# Designing a minibinder against a Sphingomonadaceae single-stranded DNA endonuclease

Target sequence: MSLLSRTASRMLLANARMSARHPAFDPYPLVRLFNPLGPGTWLVSELYPDGDTLFGLADLGFGCPELGCFSLREVAGIHLPFGMGIERDRMFRTRQRMSRWTEVSRLLGSIGAAQAYLDQMERAFGSIPEIPLKRG

Starting minibinder: MEPEVSLKEIEKEISKLDGVAAYYLREIFAYAIENKKERISLEEMLDYLDKFIERAMENGIDYPGLEETMEEIFSIIEKIFEKLR

Here is the predicted structure of the unmutated complex.
């Protein structure tokens, strides 16, 4: 029913407080929301004190992932066929910070493509690829 | 005025529990005891949980695991306060 558990909301609020205190703070996205029937993916790292404004990366399927604010109520109010709505991916895990997700998603044109790329990199090299340099 | 519950009664209820969530709940609860509180409201207990969450997130902990554990802790706390109210 609810897109965010009470704990997820509290964690997202904590990230927003950290961002307010530390301009260089680069959180991990904590929540992935998605349209089960089509395009639409949101990676969320912060919830503002109003309890509605989310901050994160939105990809609506037009090749233009965008970092910014969006409304939790608006996303939760989206009605899809078959009585469905936007869902939370409870299996979402990441070792990449929001800045890396944004960079790769913009380069590749979607969060989905970024996820595939980042998953491949993590299997091959872990979270930060290291390529041995030839010692001269 | 928020209803307050005895820390001794809460501690008794927590002592009946097993598992990872119970372990962390005891750790959070120990901070309340060290501050010499005898009674605590649900709101005050949730403040302790928020501080624990923030510290855990600063240490780069497994965020999905943290969320799952804290959801269980929150549920336990609500049940205890409902029982003892």
């Amino acid at each position: 029913m609810s897109l965010l558990s009470r704990t997820a909301s509290r964690m997202l609020l904590a990230n927003a407080r950290m961002s307010a205190r530390h301009p260089a703070f680069d959180p991990y996205p904590l929540v992935r929301l998605f349209n089960p029937l089509g395009p639409g993916t949101w990676l969320v790292s912060e919830l503002y004190p109003d309890g509605d404004t989310l901050f994160g990366l939105a990809d609506l399927g037009f090749g233009c992932p965008e970092l910014g604010c969006f409304s939790l109520r608006e996303v939760a109010g989206i009605h899809l066929p078959f009585g469905m709505g936007i869902e939370r991916d409870r299996m979402f895990r990441t070792r990449q910070r929001m800045s890396r997700w944004t960079e790769v998603s913009r380069l590749l044109g979607s969060i989905g493509a970024a996820q595939a790329y980042l998953d491949q990199m993590e299997r091959a090299f872990g979270s930060i690829p290291e390529i041995p340099l030839k010692r001269g | 005025m928020e209803p307050e519950v005895s820390l001794k009664e809460i501690e008794k209820e927590i002592s009946k529990l097993d598992g990872v969530a119970a372990y962390y709940l005891r750790e959070i609860f120990a901070y309340a005891i060290e501050n010499k509180k005898e009674r605590i409201s649900l709101e005050e207990m949730l403040d302790y949980l928020d501080k624990f969450i923030e510290r855990a997130m600063e240490n780069g902990i497994d965020y999905p695991g943290l969320e799952e554990t804290m959801e269980e802790i929150f549920s336990i706390i609500e049940k205890i306060f409902e029982k003892l109210r």

Every structure and binding effect below was computed, so each is a plausible estimate and none is a measurement.

## E58P, P64F and E78K

The first candidate combined E58P, P64F and E78K, and the modelled interface deteriorated sharply, leaving no reliable placement. Binder Glu58 had rested against target Met18, loop residue Pro64 against target Arg93, and Glu78 had formed a salt bridge with target Arg6. Proline could have distorted helix 3, while lysine could have repelled Arg6.

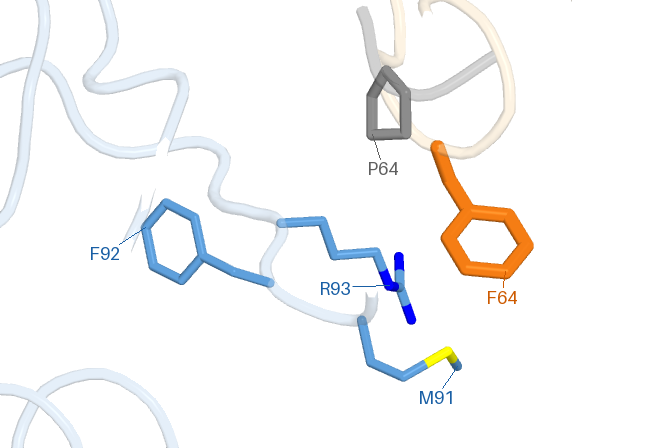
P64F near target Met91, Phe92 and Arg93, with the old side chain gray, the new one orange and target residues blue. Dashes in these pictures mark polar contacts in a single prediction; the text follows the consensus of the predictions, so the two can differ.

## P64E and E67Q

With P64E and E67Q, the candidate greatly underperformed the starting design in silico and could not be docked convincingly. Besides replacing the proline beside target Arg93, it neutralized binder Glu67, which had hydrogen-bonded to target Ser5 and paired with Arg88 and Arg90. Glutamine keeps the reach but cannot form salt bridges, a likely cost.

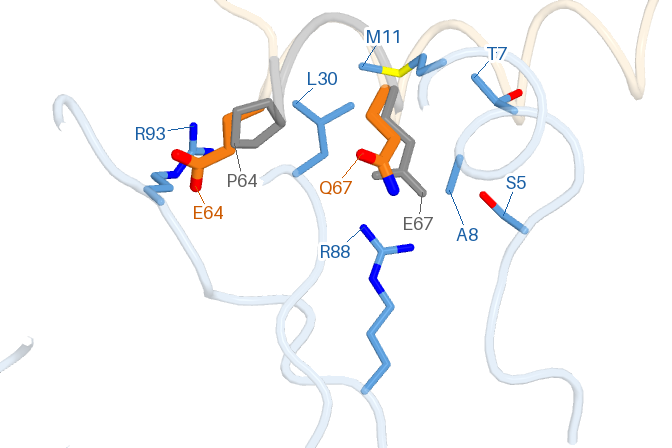
E67Q and P64E overlaid on the earlier pose, near target Ser5, Arg88 and Arg93.

## F74L and E78Q

F74L with E78Q was predicted to destabilize the complex severely, and no dependable binding mode emerged. Both helix 4 positions had engaged target Arg6, Phe74 through packing and Glu78 through charge. Either change might have loosened that grip.

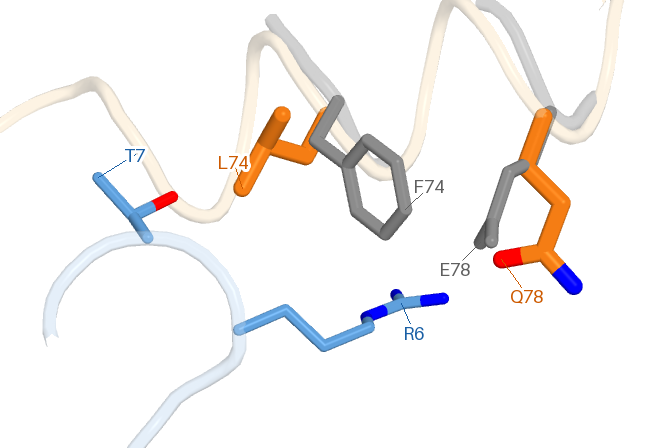
E78Q and F74L overlaid on the earlier pose, near target Arg6 and Thr7.

## L46I, D62Q and E71R

L46I, D62Q and E71R gave a much poorer predicted binder, of uncertain placement. Binder Leu46 had only grazed target Arg10, but Asp62 had paired with target Arg93, and Glu71 had hydrogen-bonded to target Ser5 and Thr7. Arginine at 71 probably suited this positively charged neighborhood badly.

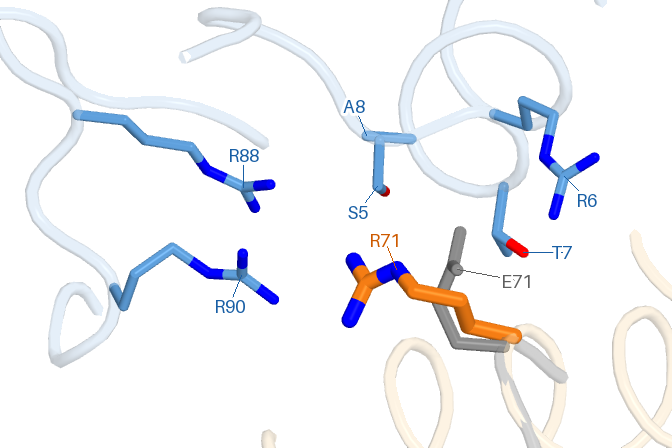
E71R overlaid on the earlier pose, near target Ser5, Thr7, Arg88 and Arg90.

## L46I, D50N and D62N

The candidate carrying L46I, D50N and D62N underperformed in silico. The binder's salt bridges to target Arg10 and Arg93 vanished, and it adopted a different pose. Its Ile46 and Asn50 lay by the target's C-terminal tail, while Asn62 leaned on target Arg93. Neutralizing the aspartates may have weakened the original anchoring.

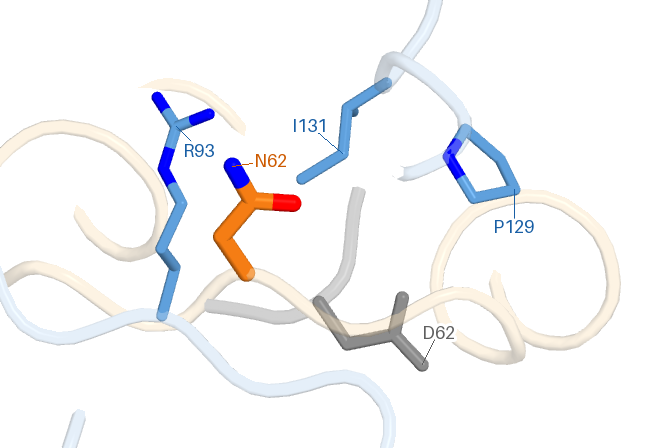
D62N near target Arg93, Pro129 and Ile131, with the old binder overlaid on the new pose.

## D50E and E58G

After D50E and E58G, the modelled interface deteriorated. The binder again settled differently: its Glu50 found no lasting partner, and Gly58, no longer against target Met18, merely brushed target Arg90. Keeping the charge at 50 did not preserve the bridge to target Arg10, although helix-weakening glycine could have been responsible.

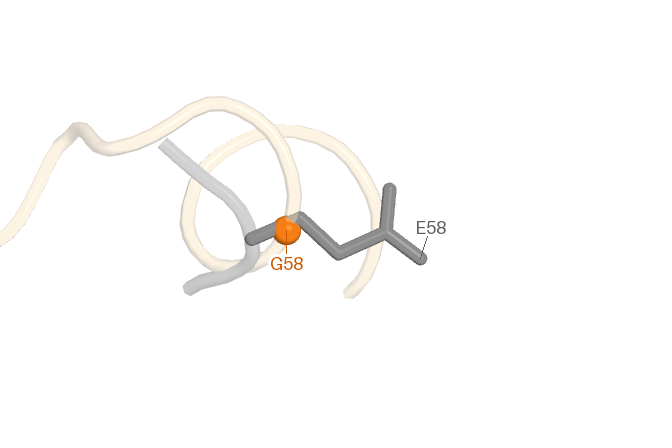
E58G with the old binder overlaid on the new pose, and no target residue near enough to draw.

## E54R and F74N

E54R and F74N were predicted to destabilize the complex strongly, leaving its geometry unresolved. Binder Glu54 had paired with target Arg21, which arginine would be expected to repel. Asparagine at 74 also removed the nonpolar surface that had met target Arg6.

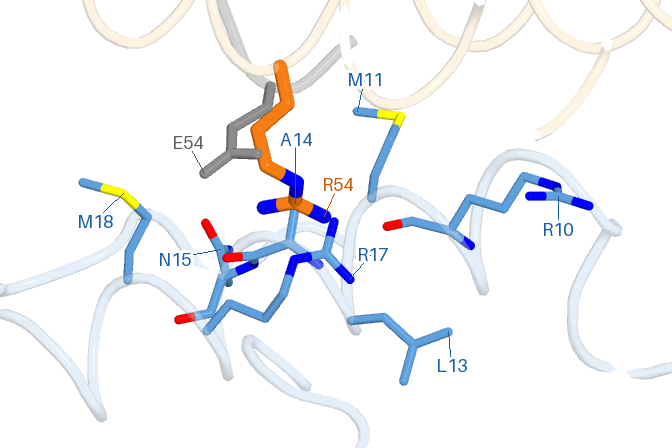
E54R overlaid on the earlier pose, near target Ala14, Arg17 and Met18.

## E54K and E78N

A far poorer predicted binder, lacking any trustworthy pose, resulted from E54K and E78N. These substitutions removed the acidic partners of target Arg21 and Arg6, plausibly releasing the binder on both sides of the site.

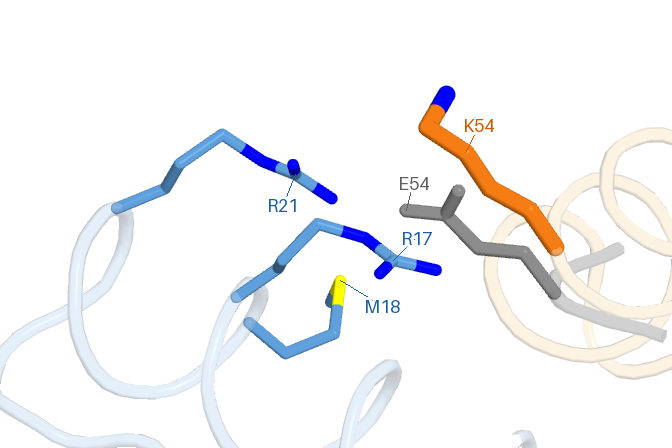
E54K overlaid on the earlier pose, near target Arg17, Met18 and Arg21.

## L46G and L66R

L46G with L66R underperformed heavily in silico, and no credible arrangement emerged. Binder Leu66 had packed against target Met11, so arginine probably put a charge into a hydrophobic contact. Glycine at the peripheral position 46 may have weakened helix 3 itself.

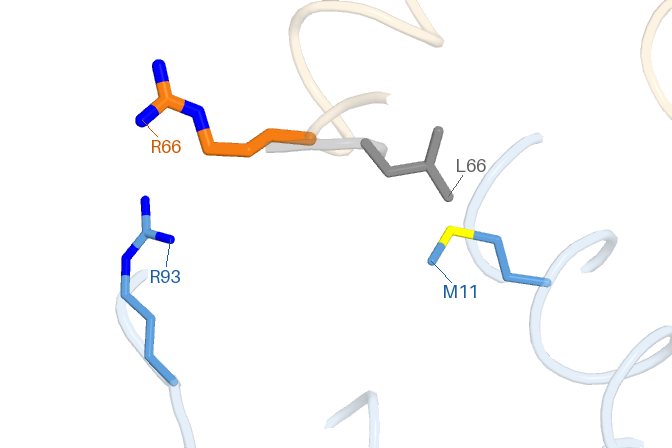
L66R overlaid on the earlier pose, near target Met11 and Arg93.

## M57L and F74L

With M57L and F74L, the modelled interface improved, and this candidate replaced the starting design as the incumbent. Binder Met57 had contacted target Met11, whereas Leu57 also reached Met18 and Leu30, suggesting that the branched side chain fitted this hydrophobic patch better. Leu74 still lay against target Arg6, which makes E78Q the likelier liability in its earlier pairing. The gain came although binder Asp62 lost target Arg93, and binder Tyr63 lost target Met11 and Tyr28.

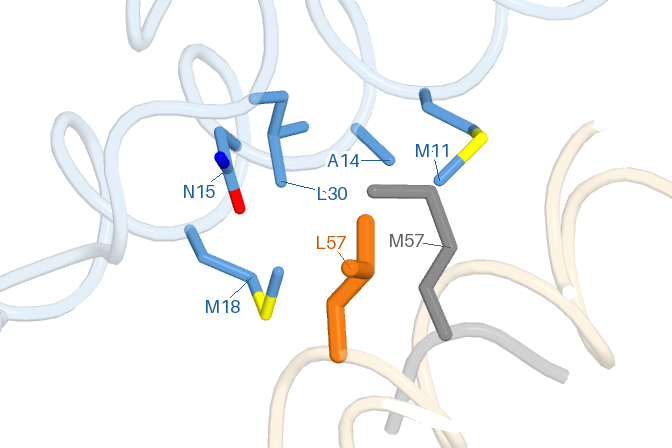
M57L near target Met11, Met18 and Leu30.

## P64R, L66F and E71T

P64R, L66F and E71T were predicted to stabilize the complex, and all were carried forward. In a shifted pose, binder Phe66 kept leucine's contact with target Met11, perhaps covering it more fully, and Tyr63 met target Leu30. Arg64 skimmed target Arg93, where proline by then had no persistent contact. Thr71 hydrogen-bonded to target Thr7, giving up glutamate's links to Ser5 and Arg90, and binder Glu67 also lost Arg90. These contacts do not clearly explain the gain.

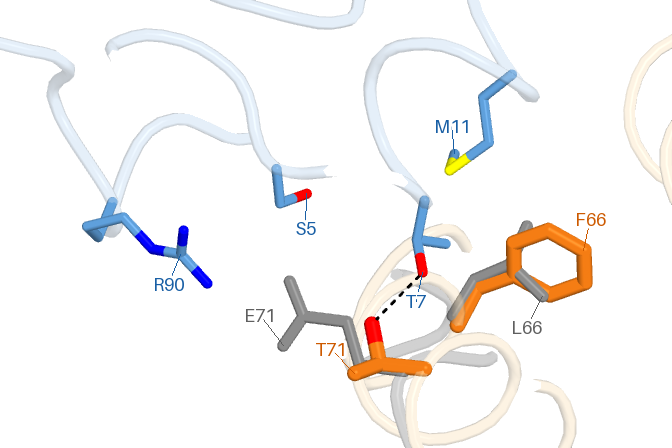
E71T and L66F near target Ser5, Thr7, Met11 and Arg90.

## D50K, L57M and E58R

The combination of D50K, L57M and E58R greatly underperformed the incumbent in silico. The binder took another pose, with Lys50 and Met57 disengaged and Arg58 just reaching target Arg90. The bridge to target Arg10 and the packing from these positions around target Met18 were gone. Reversing charges opposite an arginine-rich helix was a probable cause.

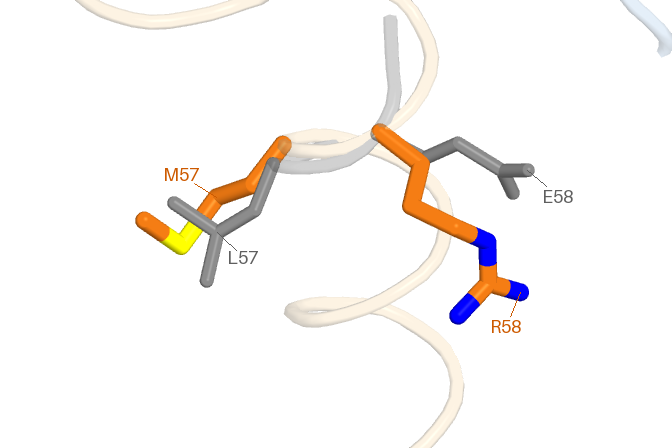
L57M and E58R with the old binder overlaid on the new pose, and no target residue within drawing range.

## T71D, I73A and E78D

T71D, I73A and E78D produced a better predicted binder, which became the incumbent. Binder Asp71 hydrogen-bonded to target Ser5 and Thr7, including the Thr7 backbone; a short carboxylate plausibly suits the start of this target helix. Asp78 kept the bridge to target Arg6, and position 73 stayed off the interface. As the pose shifted, binder Leu74 gained target Arg10, while binder Leu46, Tyr63 and Glu67 lost packing against target Arg10, Leu30 and Met11, respectively.

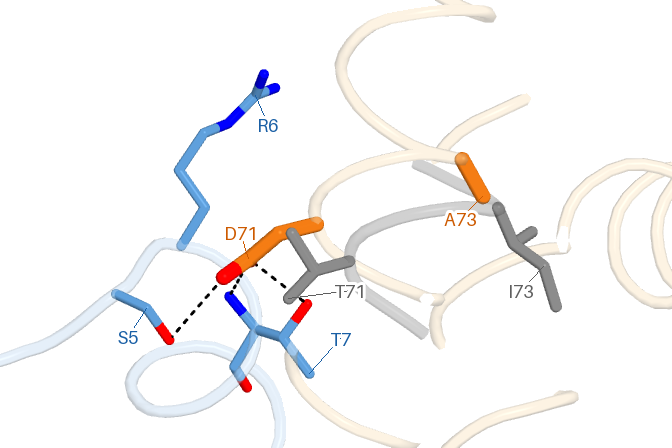
T71D and I73A near target Ser5, Arg6 and Thr7.

## D50V, E67R and S75V

The modelled interface deteriorated drastically with D50V, E67R and S75V, and the binder's position became indeterminate. Binder Ser75 had been marginal to target Arg6, but Asp50 and Glu67 had paired with target Arg10 and Arg88. Valine could not replace the first bridge, and arginine likely turned the second into repulsion.

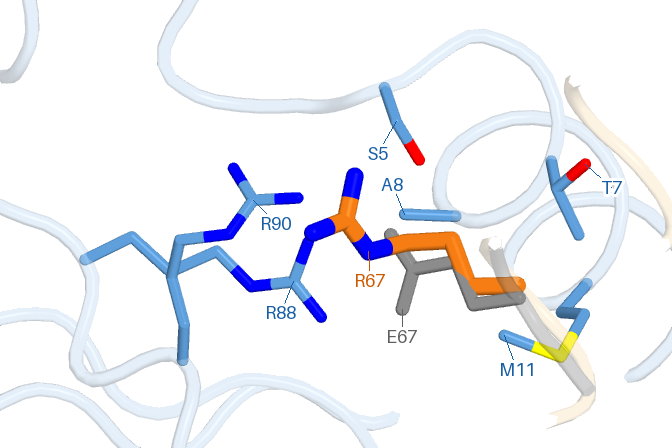
E67R overlaid on the earlier pose, near target Ser5, Arg88 and Arg90.

## L46M, I61V and E67D

L46M, I61V and E67D made a much poorer predicted binder. Binder Asp67 retained target Thr7 and Arg88 but lost Ser5 and Ala8, and Val61 lost isoleucine's faint contact with target Met11. Firmer packing of Met46 against target Arg10 and a restored bridge from binder Asp62 to target Arg93 apparently could not compensate.

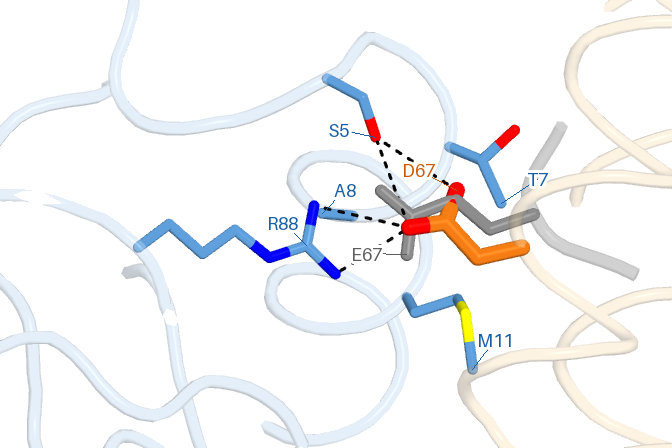
E67D near target Ser5, Thr7, Ala8 and Arg88.

## E54A, Y63F and E67D

Together, E54A, Y63F and E67D were predicted to destabilize the complex greatly. Binder Phe63 gained target Leu30, but Ala54 gave up target Met18 and Arg21, probably a substantial loss. Asp67 kept target Ser5, Thr7 and Arg88 while again missing Ala8, and binder Leu74 left target Arg10.

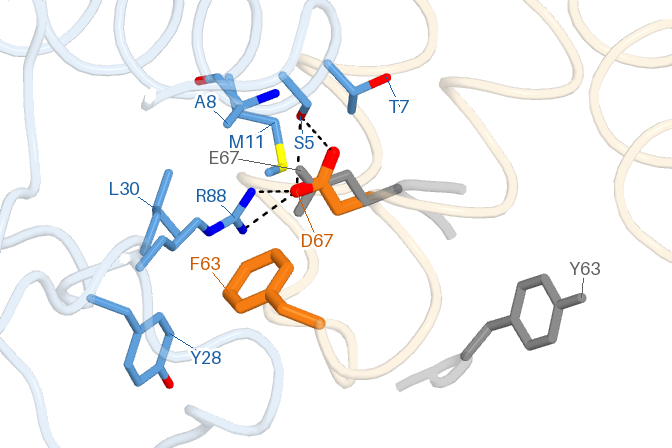
E67D and Y63F near target Ser5, Tyr28, Leu30 and Arg88.

## L49K and E54D

The candidate with L49K and E54D underperformed badly in silico and had no well-defined pose. Lysine added positive charge where binder Leu49 had grazed target Arg10. Aspartate kept the charge of binder Glu54 but may have been too short to lie along target Met18 and reach Arg21.

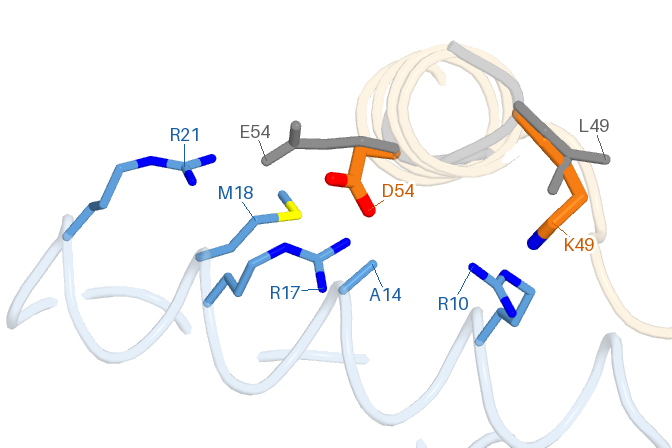
E54D and L49K overlaid on the earlier pose, near target Arg10, Met18 and Arg21.

## E58T, E67D and D78I

With E58T, E67D and D78I, the modelled interface deteriorated steeply. Binder Thr58 scarcely reached target Met18, Ile78 could not pair with target Arg6, and Leu74 lost target Arg10. Asp67 held only its bridge to target Arg88. Every candidate with E67D lost the target Ala8 contact and fared much worse, suggesting that length mattered, though this substitution was never tested alone.

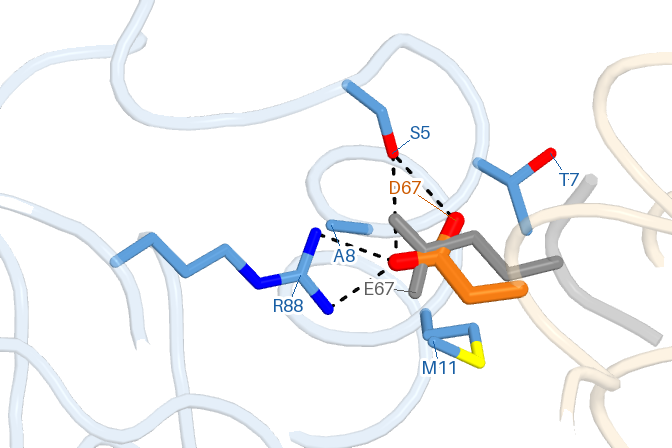
E67D near target Thr7, Ala8, Met11 and Arg88.

## The final design

The best design was the incumbent formed by T71D, I73A and E78D. Relative to the start it carried M57L, P64R, L66F, E71D, I73A, F74L and E78D, and it was a far better predicted binder with a confidently modelled interface.

Final sequence: MEPEVSLKEIEKEISKLDGVAAYYLREIFAYAIENKKERISLEEMLDYLDKFIERALENGIDYRGFEETMDEALSIIDKIFEKLR

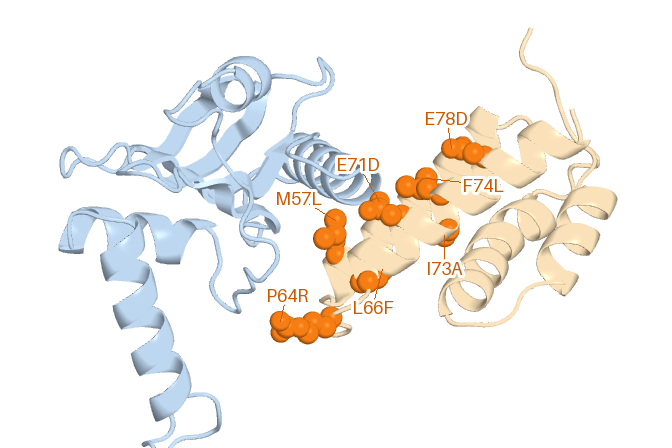
The final complex, with the target pale blue, the binder pale orange and side chains that differ from the start as orange spheres.

## What the predictions favor

The predictions favored a hydrophobic center ringed by acids, presented by binder helices 3 and 4. Binder Ile53, Leu57 and Phe66 surrounded target Met11, Met70 covered target Thr7, and Leu74 lay along target Arg6 and Arg10. Around them, binder Asp50, Glu54, Glu67 and Asp78 paired with target Arg10, Arg21, Arg88 and Arg6, respectively.

Glutamate was favored at binder positions 54, 58 and 67, where its length apparently allowed packing against the target. Aspartate served at 50 and 78, and at 71 it hydrogen-bonded to target Ser5 and Thr7.

The predictions argued against neutralizing or reversing those salt-bridging acids, shortening those glutamates, putting charge at 66, or placing glycine or proline in helix 3. The binder's loop seemed more forgiving, since Asp62 could lose its bridge and Arg64 was tolerated near the like-charged target Arg93. Because substitutions always came in groups, these preferences remain inferences.